# Recognizing a strand edge on a universal stress protein

An exposed β-strand offers backbone hydrogen bonds to almost any strand that can lie beside it, so selective recognition must come from the surrounding side chains. On this target, a universal stress protein, those mixed nonpolar surface with charged groups. A 65-residue minibinder had to cover the former without stranding the latter away from water. All structures and binding effects described here were computed, not measured.

Target sequence: MPPRILVPFDDSEPAHEALEYAFDLFPNGEFVSLTVVDTSTLPFIPNSASEDETQDQLEAVFGDIDHRLDVPETVAAERGVSIETHTRVGTPAQEIIDFAERDPIDHVVMGSRGRSGVKRILLGSVAEVVVRHSPVPVTVVR

Starting binder: PKGFYFDEDGLQPDPKNKVSSIVLHFKDGSTLVIEDVKEIDKYIDEIKYIDFYDNENEVLLRIVL

Backbone model:
Amino acid sequence: MPPRILVPFDDSEPAHEALEYAFDLFPNGEFVSLTVVDTSTLPFIPNSASEDETQDQLEAVFGDIDHRLDVPETVAAERGVSIETHTRVGTPAQEIIDFAERDPIDHVVMGSRGRSGVKRILLGSVAEVVVRHSPVPVTVVR
Amino acid sequence: PKGFYFDEDGLQPDPKNKVSSIVLHFKDGSTLVIEDVKEIDKYIDEIKYIDFYDNENEVLLRIVL
Repeated sequence: MPPRILVPFDDSEPAHEALEYAFDLFPNGEFVSLTVVDTSTLPFIPNSASEDETQDQLEAVFGDIDHRLDVPETVAAERGVSIETHTRVGTPAQEIIDFAERDPIDHVVMGSRGRSGVKRILLGSVAEVVVRHSPVPVTVVR
Repeated sequence: PKGFYFDEDGLQPDPKNKVSSIVLHFKDGSTLVIEDVKEIDKYIDEIKYIDFYDNENEVLLRIVL
């Protein structure tokens, strides 16, 4: 059976590089993109806000999400690769780990906000948690 | 995967767990097996990717630079 590859995606440069690396690393893979809407990035909407103000802020957040969801499918199509896309709301690292536990995922390929290795390899906070807790092997792409 | 922890200096393989070897893959195609993650800094500009293997020779973690 082909391997199922989970690629967390947030439209950052590292996430784009991870997506393309996954396609190269697993030429026969089944790819699954996961976008997590981080609950900490939702706008604060005070109780005094009008319905119009509340709707405007939610539309800005969800409009940006829609753009990000299209990118993995566009990149995959350019390479002749099919990809499933999913969205979850929550804490990015936890949602990635939960997805990998509940879906038959064989490998996680993800980008990281890594730093130049002046002293040690440093991973971003999401990648660090995923590396510690993933039920499957992980590839981290800078 | 189990076998890693993080401290103030970054990623550390846990010596009492699954990680049995660390292999540096260089941009020129050569490899080097290291015993201590601190050695990575010596070669950081020349490394293409790093593989962390378990005791069954399966890759637990790959870091692509």

Initially, binder residues L60, R62 and V64 paired through their backbones with target V138, V140 and R142. The binder's N-terminal region lay against the target helix bearing V131, and binder I40 met I121 in a target loop. Each variant was made from the running best and compared with it.

## 1. P1M/L61I

Binder P1, at the chain's tip, and L61, in the pairing strand, both rested on target V131 and V138. With methionine and isoleucine in their places, the modelled interaction got weaker. M1 only grazed target R132, and I61 kept V131 alone. Reduced cover of V138 may explain the decline, though neither substitution was tested separately.

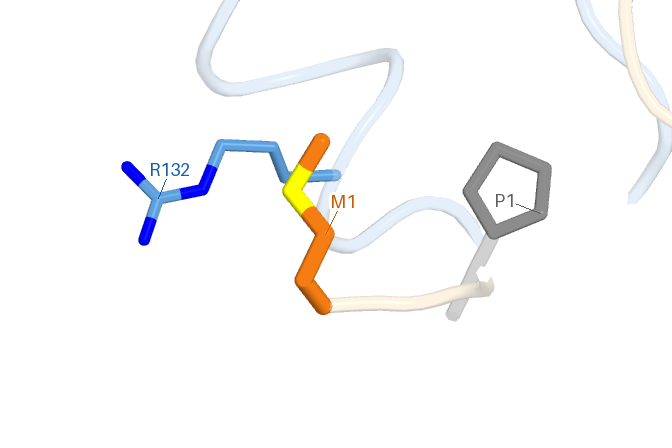
P1M near target R132, with the old binder laid onto the new pose (old side chain gray, new one orange, target residues blue). In every panel, a dashed line is a polar contact in that particular model; some don't hold up in repeat predictions, and the text doesn't count them.

## 2. F4E

Glutamate replaced F4, a ring in the binder's first strand that touched target V131. The variant scored below the running best. E4 found no steady partner, and binder P1 and F6 also lost V131. A carboxylate probably suited this nonpolar cluster poorly.

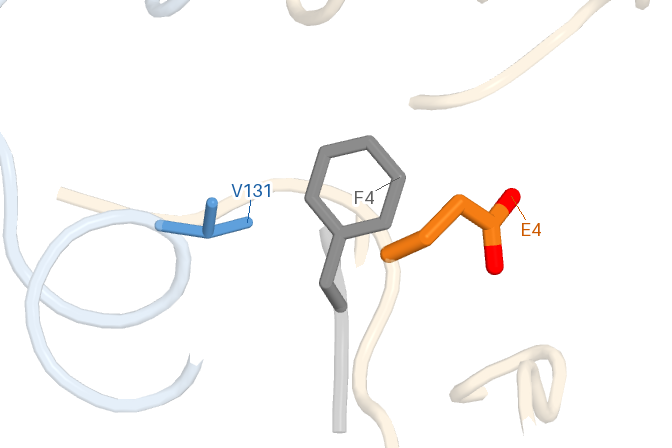
F4E beside target V131.

## 3. R62A/V64L

In the pairing strand, R62 hydrogen-bonded to target Y21 and lay against Y21 and T139, while V64 touched Y21 and V141. The double substitution was far inferior by the score. Backbone pairing survived and L64 kept valine's partners, but A62 no longer reached Y21. That loss was a likely cause, although leucine's bulk may have contributed.

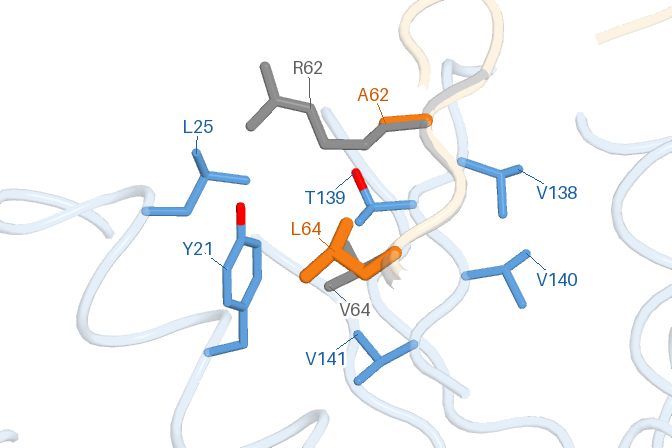
R62A and V64L with target Y21, L25 and V138 to V141.

## 4. K2P/D36S

Both substitutions fell in binder loops, where K2 brushed target R132 and D36 had no steady target contact. The pair was predicted to be helpful and became the running best. P2 still only brushed R132 and S36 gained no partner, so contacts did not explain the gain.

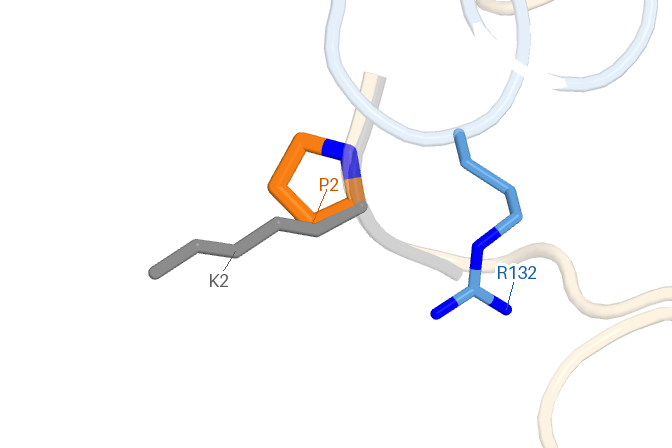
K2P near target R132.

## 5. P1L/F6Y

Binder P1 covered target V131 and V138, and F6, in the first strand, nestled among target L123, E128, V131 and R132. With leucine and tyrosine, the variant scored below the running best. L1 made new backbone hydrogen bonds to target V131, R132 and S134, yet Y6 retained only E128. The added bonds apparently did not compensate for packing lost around the ring.

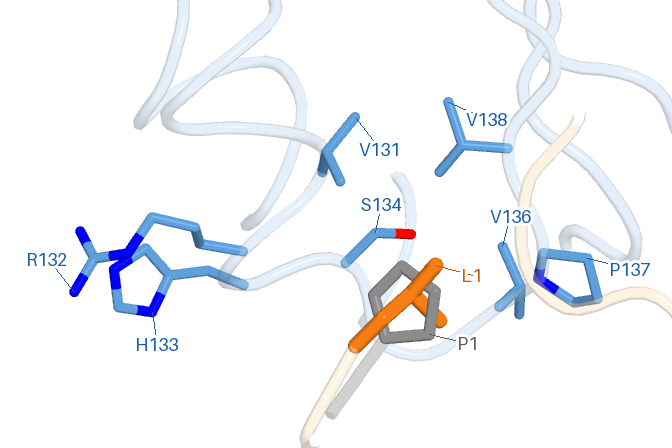
P1L with target V131 to S134 and V136 to V138.

## 6. V59L/L65Q

These positions flanked the pairing strand, with V59 in light contact with target P137 and L65 with target R142. The modelled interaction got stronger, and both substitutions were carried forward. Q65 hydrogen-bonded to R142, while L59 skimmed target H107 and P137. Binder L11 gained packing on target I121, as did binder I63 on L123 and V140. An amide plausibly suited the arginine better than leucine had, but the credit could not be divided.

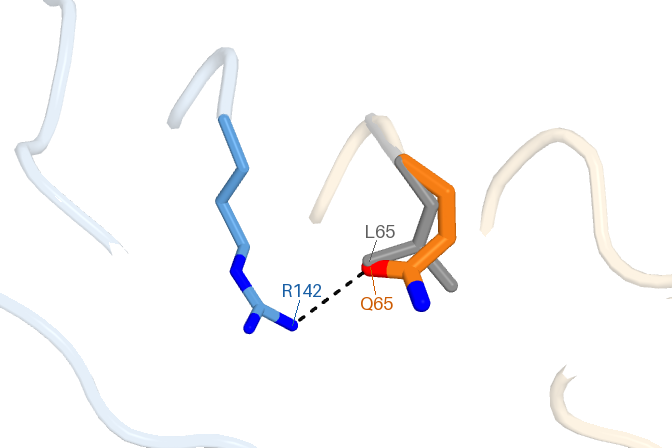
L65Q beside target R142.

## 7. F4Y

This substitution added a hydroxyl to the binder ring resting on target V131. It was predicted to be harmful. Y4 kept V131 and gained a backbone-mediated hydrogen bond to target R132, but binder F6 lost both residues and binder L11 lost its packing on target I121. Accommodating the hydroxyl may have disturbed the neighboring ring.

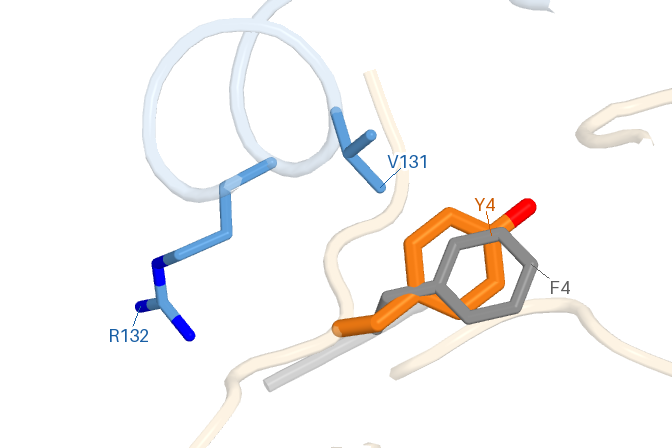
F4Y with target V131 and R132.

## 8. E46R

The charge was reversed at E46, a binder helix residue without a steady target partner. The variant scored about level with the running best and was not kept. R46 had no partner either. Elsewhere, a new salt bridge from binder D9 to target R120 may have offset lost packing on target I121 and L123.

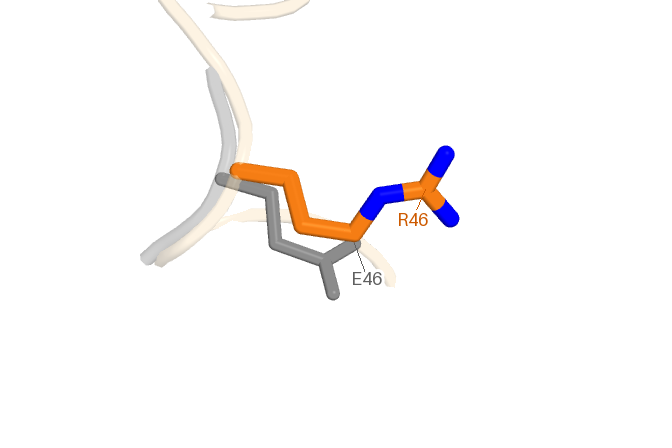
E46R, with no target residue close enough to draw.

## 9. F4Y/R62E

Tyrosine again replaced F4 over target V131, and glutamate replaced R62, the partner of target Y21 and T139. The modelled interaction got much weaker. Y4 still touched V131, and E62 kept its backbone bonds and T139 but lost Y21. Since F4Y alone had cost less, R62E probably did additional damage by leaving that tyrosine unpartnered.

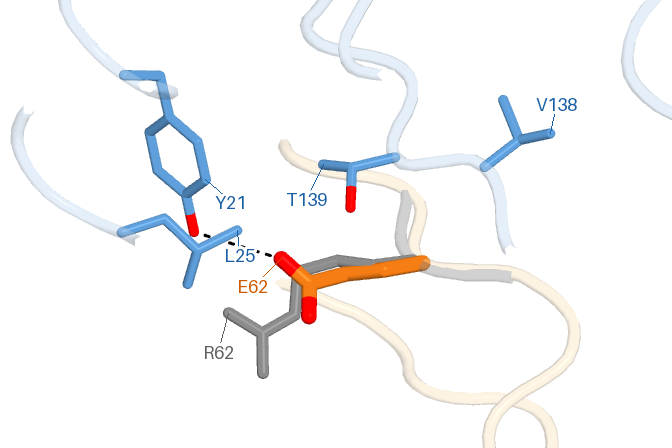
R62E with target Y21, L25, V138 and T139.

## 10. P13L

Leucine replaced P13, which lay in the binder's second strand and made no steady target contact. This variant scored above the running best and succeeded it. L13 also stayed off the target, but binder I44 now met target K119 and I121, while binder F6 lost R132 and binder I63 lost L123 and V140. The benefit was presumably indirect: removing proline restores a backbone NH and may have relaxed the strand.

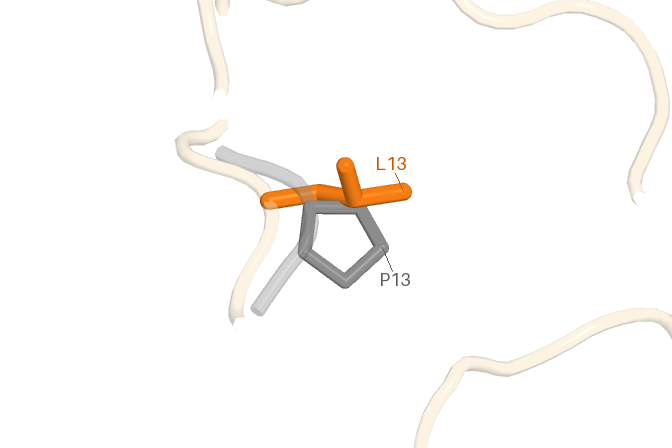
P13L, with no target residue near enough to show.

## 11. R62H

Histidine took over from the binder arginine that hydrogen-bonded to target Y21 and touched T139. The substitution was predicted to be harmless, though it was not adopted. H62 reproduced the hydrogen bond, the packing and the backbone pairing. Histidine is usually neutral, so comparison with alanine and glutamate suggested that engaging Y21 mattered more than positive charge.

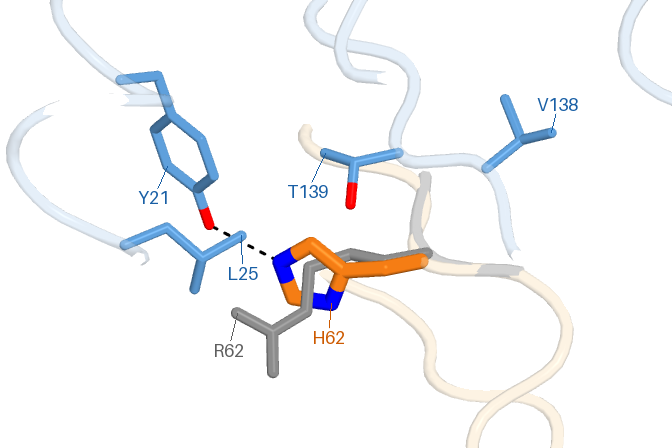
R62H with target Y21, L25, V138 and T139.

## 12. D7F/L61D

Binder loop residue D7 grazed target L122, whereas L61 sat against target V131 and V138. With phenylalanine and aspartate, the design scored far below the running best. The binder could not be placed reliably, leaving no new contacts to interpret. Burying a charge against valines would be costly, but D7F could also have contributed.

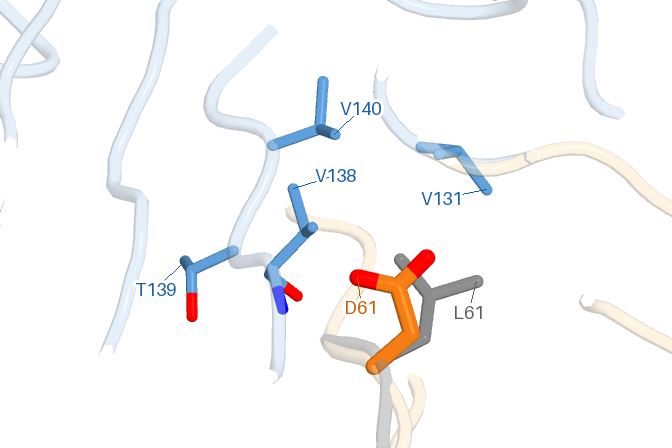
L61D with target V131 and V138 to V140, the variant laid onto the earlier design's pose.

## 13. L59V/L61P

Binder L59, lightly touching target H107 and P137, reverted to valine, and L61, over target V131 and V138, became proline. The combination was predicted to be very harmful, and its binding geometry was uncertain. Proline lacks an amide hydrogen and restricts the backbone, so it may have distorted the pairing strand; the reversion's share was unknown.

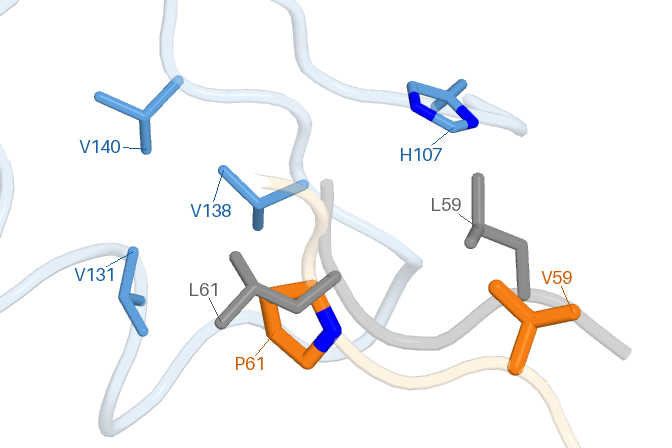
L59V and L61P with target H107, V131, V138 and V140.

## 14. F6L/Q65L

Leucines replaced F6, which touched target L123, E128 and V131, and Q65, which hydrogen-bonded to target R142. The result was far inferior by the score. L6 contacted target L122, L123 and E128 but not V131, and L65 exchanged the R142 bond for packing on target I121. Either substitution, or both, could have been responsible.

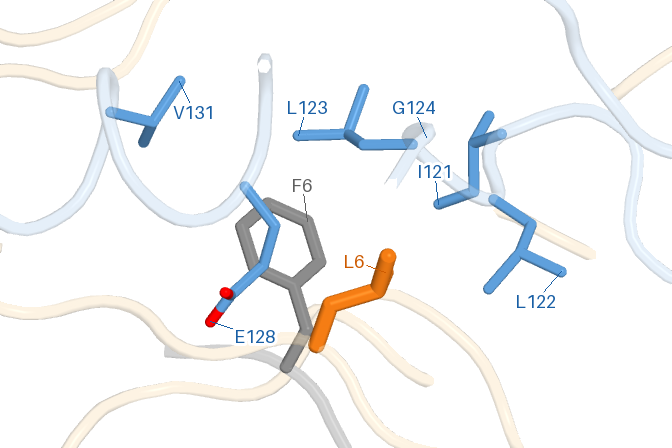
F6L with target I121 to G124, E128 and V131.

## 15. F6M/I40L

Methionine replaced F6 against target L123, E128 and V131, and leucine replaced I40, a binder helix residue resting on target I121. The modelled interaction was essentially unchanged, and the running best stayed. M6 lay against target L122, L123 and E128, while L40 only skimmed I121. Neither a ring nor V131 contact thus seemed indispensable at position 6, perhaps because flexible methionine could adapt to the surface.

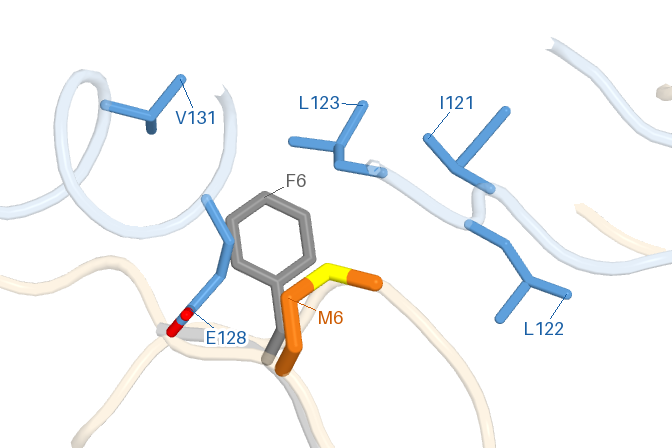
F6M with target I121 to L123, E128 and V131.

## 16. F6L/L59V

Binder F6, the partner of target L123, E128 and V131, again became leucine, while L59, near target H107 and P137, became valine. The variant scored far below the running best. L6 kept L123 and E128, and V59 brushed only P137. Losing V131 was an insufficient explanation, since methionine had lost it too. Leucine's shorter, branched shape may have fitted poorly, but both F6L variants also undid part of variant 6.

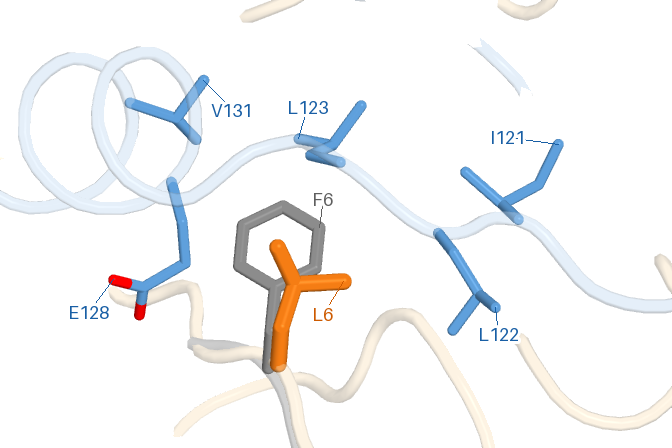
F6L beside target I121 to L123, E128 and V131.

## 17. I44L

In the binder helix, I44 lay against target K119 and I121. Exchanging it for its isomer was neutral by the score, and isoleucine was retained. L44 kept both partners and added target R120, suggesting that this loop accepted either branching pattern.

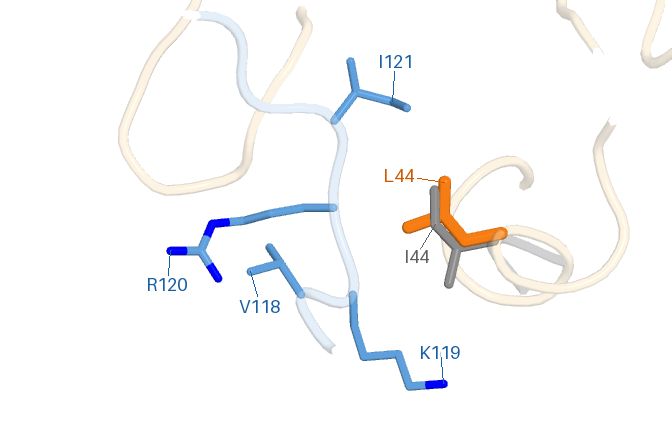
I44L with target V118 to I121.

## 18. P1S/F6R

Serine replaced P1 over target V131 and V138, and arginine replaced F6 over target L123, E128 and V131. The modelled interaction became much weaker. Neither new residue held a steady contact, and binder E8 and L11 lost their hydrogen bonds to target R120 and I121. Arginine formed no salt bridge with E128; these polar groups probably could not substitute for nonpolar packing.

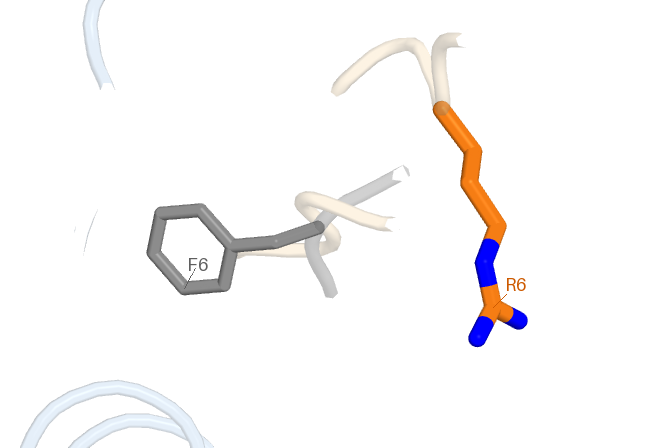
F6R, with the old binder laid onto the new pose and no target residue close enough to draw.

## The final design and what the target wants

The overall best was variant 10: PPGFYFDEDGLQLDPKNKVSSIVLHFKDGSTLVIESVKEIDKYIDEIKYIDFYDNENELLLRIVQ

It carried K2P/P13L/D36S/V59L/L65Q, scored far above the starting design and had a confidently predicted interface.

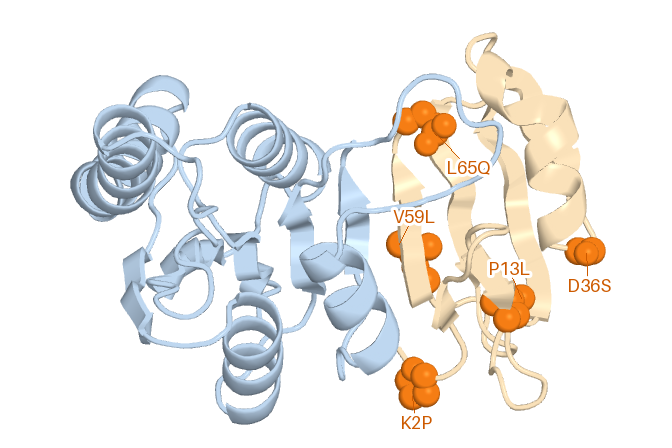
The final complex, with the target pale blue, the binder pale orange and side chains that differ from the start as orange spheres.

The predictions favored a binder strand paired through positions 60, 62 and 64 with target V138, V140 and R142. Along it they preferred leucine at 61 over target V131 and V138, and arginine or histidine at 62 to pack against and hydrogen-bond with target Y21. The best design kept valine at 64 and offered target R142 a glutamine at 65, introduced together with L59.

Around target V131, the preference was for nonpolar binder residues: proline at 1, phenylalanine at 4, and phenylalanine or possibly methionine at 6. Aliphatic side chains, including binder L11, I40 and I44, covered target I121. Gains also came from positions with little or no target contact, perhaps through the binder's own conformation.

The predictions disfavored designs with charges or added hydroxyls in the nonpolar cluster, aspartate or proline at 61, or a residue at 62 that failed to engage Y21. Extra hydrogen bonds were no assurance of improvement when established packing was lost.